Replacements in an antibody Fv directed at an archaeal Aha1-like protein

The target was an archaeal Activator of Hsp90 ATPase homologue 1/2-like C-terminal domain-containing protein.

Target sequence: MSKTFAIEQSYYFKSAPEKVFNALTEPKSLERWFLSKAKLVPKKGGSFSFDWIGGYHMTGNVKRFEPNKTVSFSWTDKLESGKVAKTLASFEVSGKGKGTLLRLHHTGFKDPEHFAECSSRWGYYLTNMKSVLDHRTDLRSKYDW

Starting Fv, numbered sequentially along each chain: VH: DVQLQESGPSLVKPSQTLSLTCSVTGDLFPLFRRSWIRKFPGNRLEYMGYVKITGSAYYNPSLKSRISITRDTSKNQYYLDLNSVTTEDTATYYCANYYGVYWGQGTLVTVSA VL: DIVLTQSPATLSVTPGNSVSLSCRASQSIDNYLHWYQQKSHESPRLLIKFATILQSGIPSRFSGSGSGTDFTLSINSVETEDFGMYFCQQPYIANLTFGGGTKLEIK

In silico complex, binder last:
């Protein structure tokens, strides 16, 4: 019996691995697809401060950092009960054909509804990342969902 | 741009059900829990509840199970039903996202015989 | 439920002067406090989120401070468009609550 849930998603990008990795780790690039405002020190133990369109805000630290390969973020959410949920959002970047395979592994969910909501948000945002990097289109500003 | 708009009756009789619709355009639906808030005469605000992306809802306990907040994702709408209203339910009703960045214009609902 | 007590109930100020509005929580809510402005015939407008973070598009004369139980909204050099109601709100625990409000009016 598993005590936790994990999100696993994969996305193919036409862009090269270095460009995909930079979109996860450079504040200006994060603001193009994911955030409204980003601060990030791109190294193991580096701090971050993320603000989303819609008003959500998160701070945390980079837990793993391997240039052009891996980055992991501490992920902290306040649940409705008042409990703090601490999870780990990990991205792996690798070459695939002429492009890039991005894998998300987001682990440590103890609450099924928290897992479901977060999984849906990743699907939206990582699809937007693909749209921005491969098609120069930001879905956050252009399409009804 | 995200836009929210409340619609429904402006006058409801006591003991009836108050039913309101929030229509959302331009929104990033999976990102936002959808809330109902009301303002009473005298400038007092009450958070009524919200519906989540999963379809489940949270309700303010003071509304004692007479509240229902639901959604229809195909129409990008969500709904407030408040049963057994009294004159104490007279208020301006707002729809908003959970984090309070986007608000509708508000709709005044008067409960009167 | 978490009770948020705002003071003063009414604050009269001459434009150009600075003011501070207080919100006190009945228990610790860490930094989980939002500040809203509501002018007559308008919807609430988020000013400050998580006690200290200025919402995008809000003038820098607004600032928030505090944590735990005691929170302050400060307006440096009040302008005529700042008059209206100010509410604090806690998203700390699921029965979300608002303070009673402070009316900011021209002296």
């Amino acid at each position: 019996m598993s005590k936790t849930f994990a999100i696993e998603q994969s996305y193919y990008f036409k862009s090269a691995p270095e460009k995909v990795f930079n979109a996860l780790t450079e504040p200006k690039s994060l603001e193009r697809w994911f955030l409204s405002k980003a601060k990030l020190v791109p190294k193991k133990g580096g701090s971050f401060s993320f603000d989303w369109i819609g008003g959500y805000h998160m701070t945390g630290n980079v837990k793993r950092f391997e240039p052009n390969k891996t980055v992991s973020f501490s992920w902290t959410d306040k649940l409705e009960s008042g409990k703090v949920a601490k999870t780990l959002a990990s991205f792996e970047v690798s070459g695939k054909g002429k492009g890039t395979l991005l894998r998300l592994h987001h682990t440590g969910f103890k609450d099924p509804e928290h897992f479901a909501e977060c999984s849906s948000r990743w699907g939206y945002y990582l699809t937007n990342m693909k749209s921005v990097l491969d098609h120069r289109t930001d879905l956050r500003s252009k399409y009804d969902w | 741009d995200v836009q929210l708009q409340e619609s429904g009756p402006s006058l409801v009789k006591p003991s009836q059900t108050l039913s309101l619709t929030c229509s959302v355009t331009g929104d990033l639906f999976p990102l936002f829990r959808r809330s109902w808030i009301r303002k009473f005469p005298g400038n007092r605000l009450e958070y009524m509840g919200y519906v989540k992306i999963t379809g489940s809802a949270y309700y303010n306990p003071s509304l004692k199970s007479r509240i229902s907040i639901t959604r229809d994702t195909s129409k990008n709408q969500y709904y407030l039903d408040l049963n057994s209203v009294t004159t104490e339910d007279t208020a301006t009703y707002y729809c908003a996202n959970y984090y309070g960045v986007y608000w509708g214009q508000g709709t005044l609902v008067t409960v009167s015989a | 439920d978490i009770v948020l007590t705002q003071s003063p109930a009414t604050l009269s100020v001459t434009p150009g002067n600075s003011v501070s509005l207080s919100c006190r929580a009945s228990q610790s809510i860490d930094n989980y406090l939002h500040w809203y402005q509501q002018k007559s015939h308008e919807s609430p407008r988020l000013l400050i989120k998580f006690a200290t973070i200025l919402q995008s598009g809000i003038p820098s004369r607004f600032s928030g401070s505090g944590s735990g139980t005691d929170f302050t909204l400060s307006i440096n050099s009040v302008e005529t468009e700042d008059f209206g109601m100010y509410f604090c709100q806690q998203p700390y625990i699921a029965n979300l609550t608002f303070g009673g409000g402070t009316k900011l009016e021209i002296k």

The structures and binding effects described here were all computed, and none was measured.

The first mutant combined heavy N97H with light I53N, and predicted binding was far weaker. Heavy Asn97, in CDR-H3, had hydrogen-bonded to the backbone of target Gly54, while light Ile53, in CDR-L2, had rested against target His57. A bulkier ring and a polar amide may have suited these sites poorly, but the mutant could not be placed reliably, and the starting Fv remained the working design.

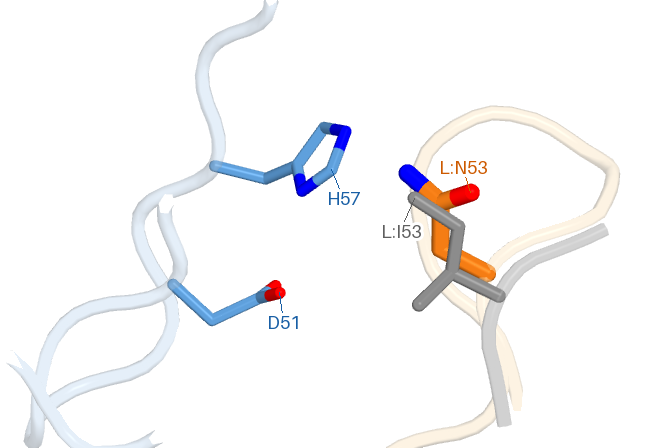
Light I53N laid onto the earlier pose near target Asp51 and His57, with the old side chain gray, the new one orange and target residues blue. Only one of the repeated predictions is pictured each time, with dashes for its possible hydrogen bonds; only those that persist from model to model count as bonds in the text.

With heavy P30D and light I93G, predicted affinity fell sharply and no dependable pose emerged. Heavy Pro30 had made no lasting contact, whereas light Ile93, in CDR-L3, had covered target Ser81 and Gly82. Losing a proline and gaining a glycine could both have loosened the loops.

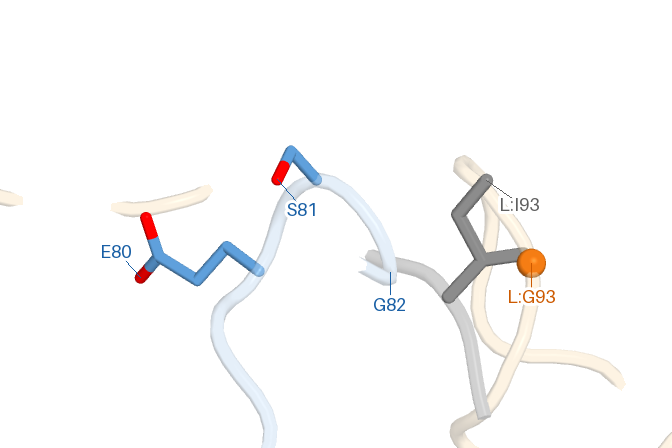
Light I93G laid onto the earlier pose near target Glu80, Ser81 and Gly82.

Heavy Y102G with light Y32H was much less likely to bind, by the model. Heavy Tyr102 had only grazed target Ile53 and Gly54, but light Tyr32, in CDR-L1, had lain against target Lys78. Aromatic rings pair well with lysine's long side chain, and histidine offers less surface, although the mutant's uncertain placement left that explanation untested.

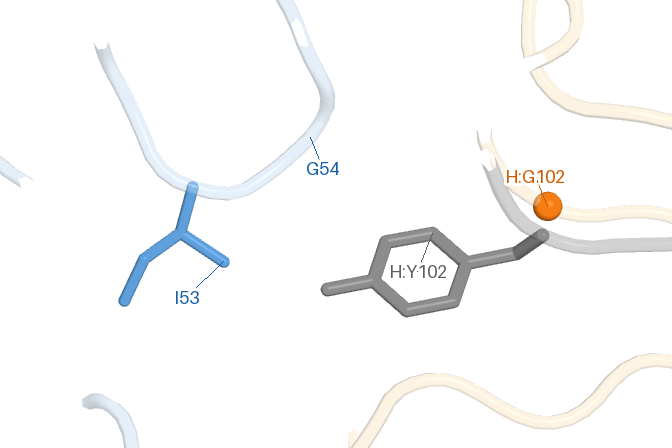
Heavy Y102G laid onto the earlier pose near target Ile53 and Gly54.

Heavy D27F and T54V left predicted affinity about the same, and the working design was kept. Phe27, like the aspartate before it, merely brushed the target near Tyr143. Val54, in CDR-H2, lacked the hydroxyl with which threonine had hydrogen-bonded to target Glu113. New packing of heavy Pro30 on target Tyr124, and of heavy Tyr102 on target Ile53, may have offset that loss.

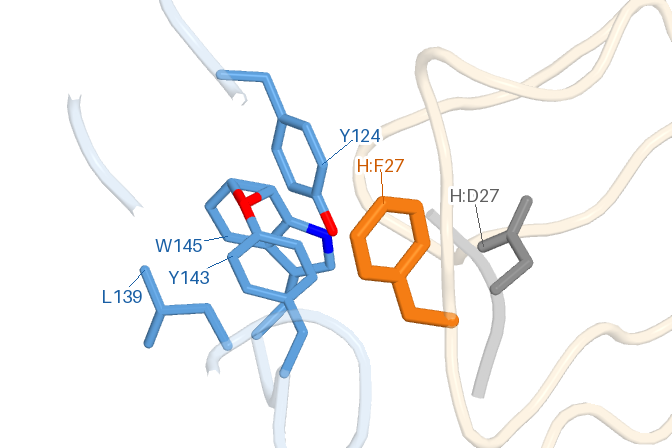
Heavy D27F with target Tyr124, Leu139, Tyr143 and Trp145.

When heavy Y102G was paired with light F50N, predicted binding was weaker. Light Phe50 had packed against target His57, whereas the asparagine hydrogen-bonded to the backbone of target Gly55. The Fv shifted, bringing heavy Phe32 against target Asp144 and Trp145 but breaking the bond from heavy Asn97 to target Gly54. Heavy Leu31 and Tyr99 also lost their packing on target Arg121 and Gly55, respectively. The new contacts apparently did not repay the old.

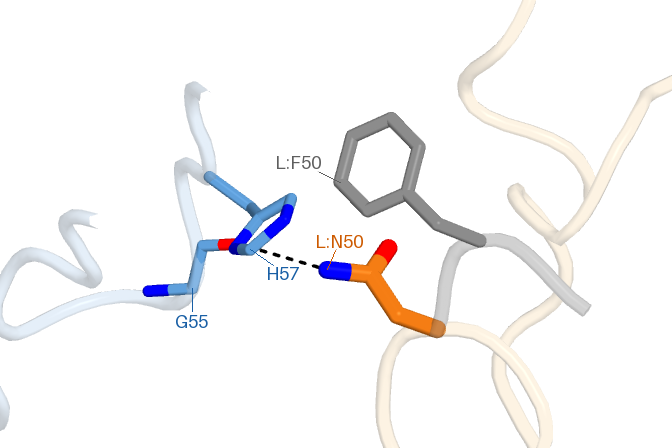
Light F50N with target Gly55 and His57.

Predicted affinity dropped steeply for heavy S56Y with light Y92N. Heavy Ser56 had hydrogen-bonded to target Glu113, and light Tyr92 had packed on target Lys78. The mutant had no trustworthy pose, so crowding beside the glutamate and the loss of a ring beside the lysine were both possible causes.

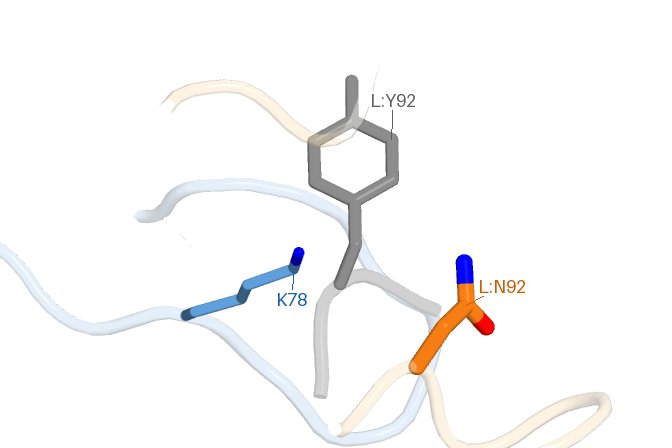
Light Y92N with target Lys78.

The mutant bearing heavy D27Q and N97Y was far less likely to bind, by the model, and its position on the target was unresolved. Heavy Asp27 had made only glancing contacts. Suspicion therefore fell more on position 97, where a large ring replaced the small amide that had reached the backbone of target Gly54.

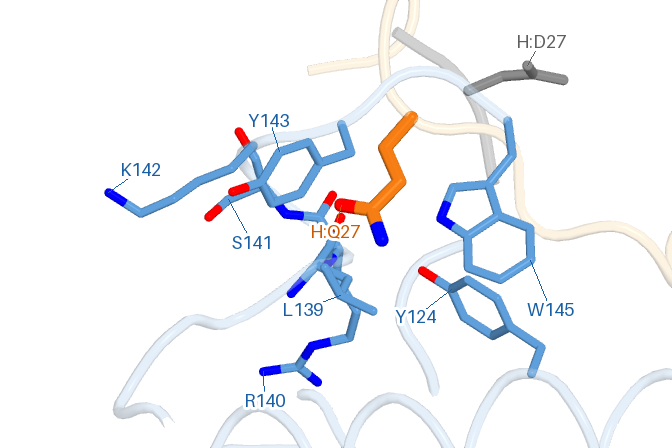
Heavy D27Q laid onto the earlier pose near target Tyr124, Leu139, Arg140, Tyr143 and Trp145.

Heavy R34W with light I53L raised predicted affinity, and this mutant became the working design. Heavy Arg34, in CDR-H1, had found no stable partner, but the tryptophan packed against target Trp145. Light Leu53 preserved the contact with target His57, and heavy Thr54 gained one with target Ala116. The new meeting of aromatic rings was a plausible source of the gain, though neither replacement was tested alone.

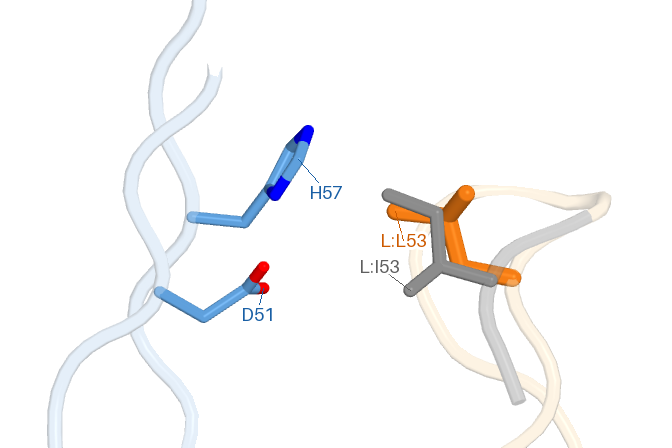
Light I53L with target Asp51 and His57.

Predicted binding was much weaker with heavy F29Y and Y99V. In the working design, heavy Phe29 had packed on target Ile53 and Arg140 and shared a backbone hydrogen bond with the latter. Heavy Tyr99 had spread across target Gly54, Gly55 and Tyr56, where the glycines leave backbone exposed to a flat ring. Neither new residue held a contact, and the Fv moved, losing the salt bridge from heavy Arg33 to target Glu117 and the hydrogen bond from heavy Thr54 to target Glu113.

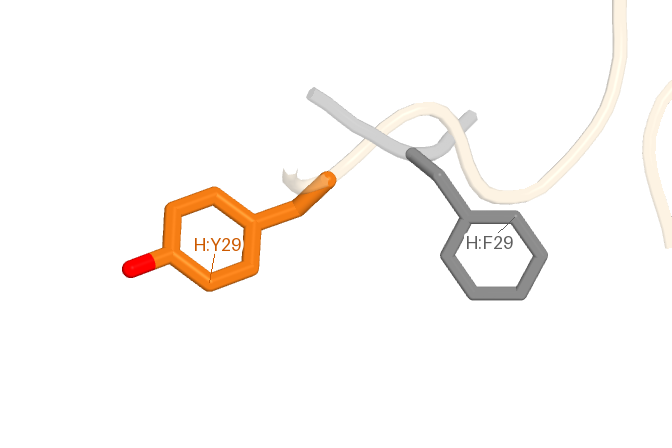
Heavy F29Y, with the old binder laid onto the new pose and no target residue close enough to draw.

Light D30P and L53S lowered predicted affinity. Proline could not maintain the salt bridge from light Asp30 to target Lys78, and the small, polar serine no longer engaged target His57. The backbones of light Pro91 and Tyr92 gained hydrogen bonds to target Lys78, but these seemingly fell short of compensating.

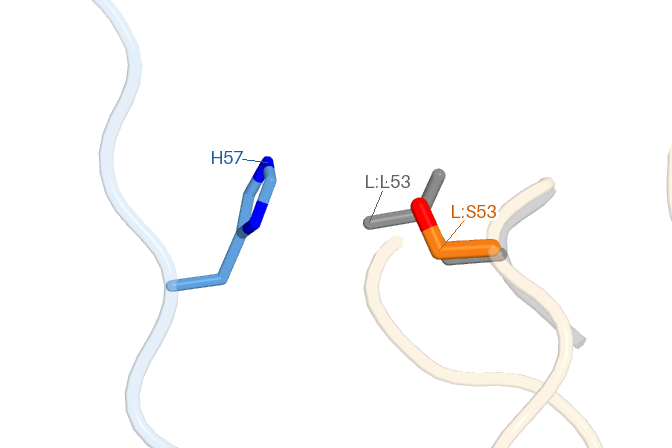
Light L53S with target His57.

Heavy F32Q with light P91L was more likely to bind, by the model, and both replacements were carried into the working design. Heavy Phe32 had by then been lying against target Arg121, Tyr124, Tyr125 and Trp145, whereas the glutamine only skimmed target Ile53 and Gly54. Light Leu91 came into faint contact with target Lys78, where proline had no steady partner. Heavy Tyr102 settled on target Gly54, but heavy Arg33 lost its salt bridge to target Glu80, and heavy Thr54 left target Ala116. These contacts did not explain the improvement.

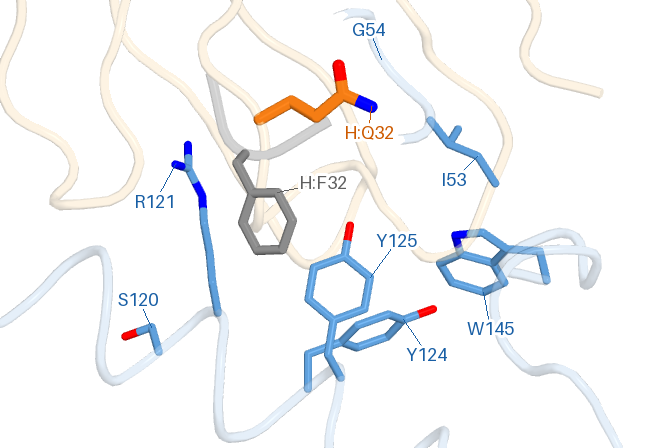
Heavy F32Q with target Ile53, Gly54, Ser120, Arg121, Tyr124, Tyr125 and Trp145.

For heavy N97V with light I93L, predicted affinity fell a long way. Valine could not form asparagine's hydrogen bond to target Gly54, and heavy Tyr102 lost its hold on the same glycine. The fall came even though light Leu93 packed on target Ser81, which isoleucine had been only grazing, and heavy Arg33 regained target Glu80. Every replacement of heavy Asn97 had thus accompanied a large loss, suggesting that its compact amide mattered.

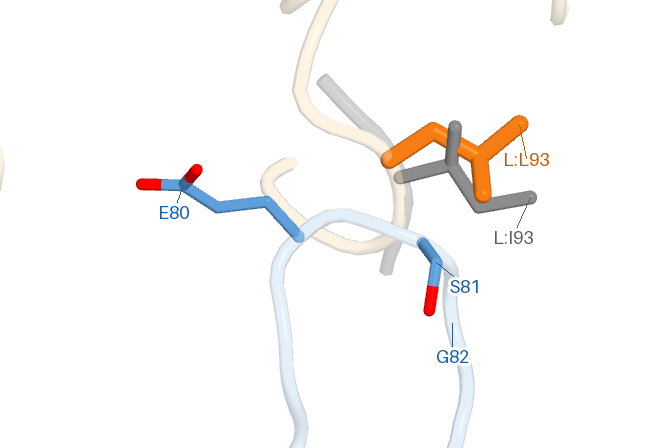
Light I93L with target Glu80, Ser81 and Gly82.

Heavy Y50M with light L53I made no appreciable difference to predicted binding and was not adopted. Methionine gave up the hydrogen bond and most of the packing that heavy Tyr50, in CDR-H2, had offered target Glu80, so these appeared dispensable here. Light Ile53 met target His57 as leucine had, hinting that either isomer would serve.

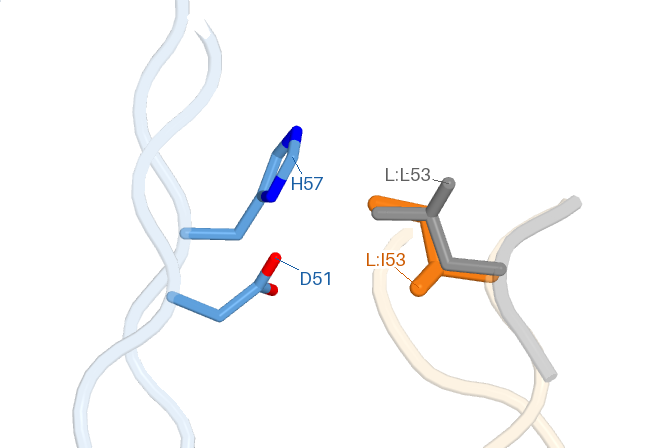
Light L53I with target Asp51 and His57.

Predicted affinity held roughly level with light Y92F and I93T, leaving the working design unchanged. Light Phe92 kept a ring on target Lys78 and also reached target Gly82, although the backbone hydrogen bond to the lysine was lost. Light Thr93, like isoleucine, only skirted target Glu80 to Gly82, and heavy-chain packing showed both gains and losses. The ring at position 92 seemed to matter more than its hydroxyl.

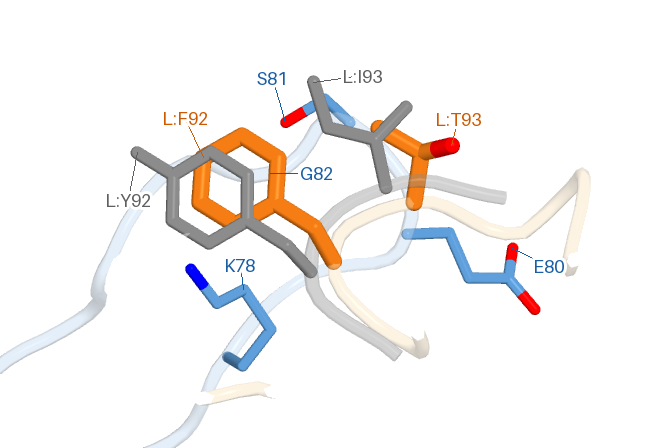
Light Y92F and I93T with target Lys78, Glu80, Ser81 and Gly82.

Heavy Y99R with light L53V gave far weaker predicted binding. Heavy Arg99 still lay on target Gly55 and Tyr56, light Val53 still met target His57, and heavy Leu28 gained target Arg140, so the contacts did not account for the loss. A flexible, charged chain may have been a poor substitute for a ring, or valine may have covered the histidine less well.

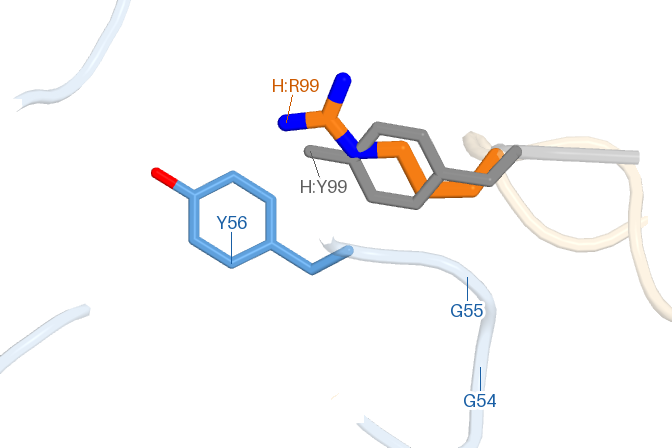
Heavy Y99R with target Gly54, Gly55 and Tyr56.

Heavy K52E and I53Q made the Fv much less likely to bind, by the model, and no reliable pose was found. Heavy Lys52 had formed salt bridges to target Glu80 and Glu113, so a glutamate there would be expected to repel both. Heavy Ile53 had supplied nonpolar packing against target Glu117 and Arg121 on the helix, which glutamine may have weakened.

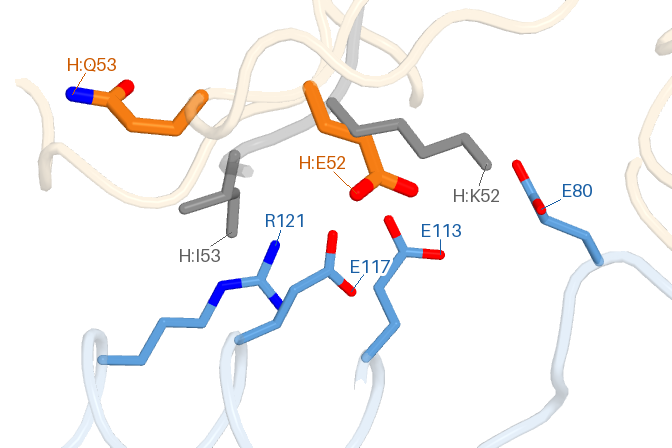
Heavy K52E and I53Q laid onto the earlier pose near target Glu80, Glu113, Glu117 and Arg121.

The best design overall carried heavy F32Q and R34W with light I53L and P91L. Its predicted binding was far stronger than that of the starting Fv, and its interface was modelled with confidence.

Final Fv: VH: DVQLQESGPSLVKPSQTLSLTCSVTGDLFPLQRWSWIRKFPGNRLEYMGYVKITGSAYYNPSLKSRISITRDTSKNQYYLDLNSVTTEDTATYYCANYYGVYWGQGTLVTVSA VL: DIVLTQSPATLSVTPGNSVSLSCRASQSIDNYLHWYQQKSHESPRLLIKFATLLQSGIPSRFSGSGSGTDFTLSINSVETEDFGMYFCQQLYIANLTFGGGTKLEIK

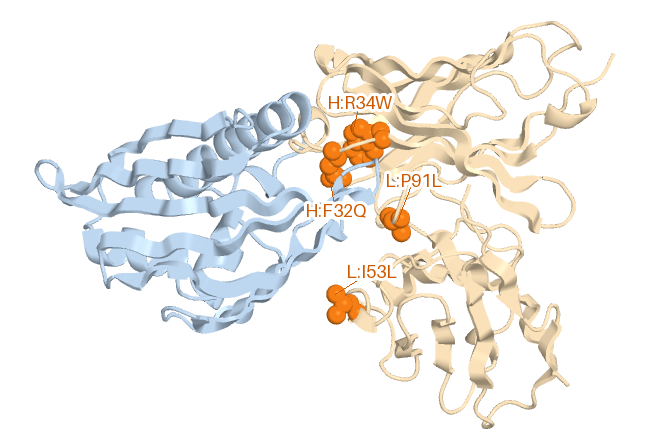
The final complex, with the target pale blue, the binder pale orange and side chains that differ from the start as orange spheres.

The predictions favored a binder that met the target's glutamates with positive charge and hydrogen-bond donors. Heavy Lys52 bridged target Glu80 and Glu113, heavy Arg33 paired with target Glu117, and heavy Ser56 donated to target Glu113, while the bonds from heavy Tyr50 and Thr54 proved more negotiable. Nonpolar heavy Leu31 and Ile53 lay along the helix around target Arg121. The stretch from target Gly54 to Tyr56 was best served by a small amide at heavy 97 and aromatic rings at heavy 99 and 102. On the light chain, Lys49 paired with target Asp51, Phe50 and a leucine or isoleucine at 53 covered target His57, and rings at 32 and 92 lay against target Lys78.

Heavy Trp34 and Gln32 and light Leu91 accompanied the predicted gains, yet none held a firm contact in the final complex, so their role may have been indirect. The predictions disfavored an acid at heavy 52, replacement of heavy Asn97 or Tyr99, small polar residues against target His57, and the loss of tyrosine-sized rings beside target Lys78. Because every mutant carried two replacements, these preferences remained inferences about the individual positions.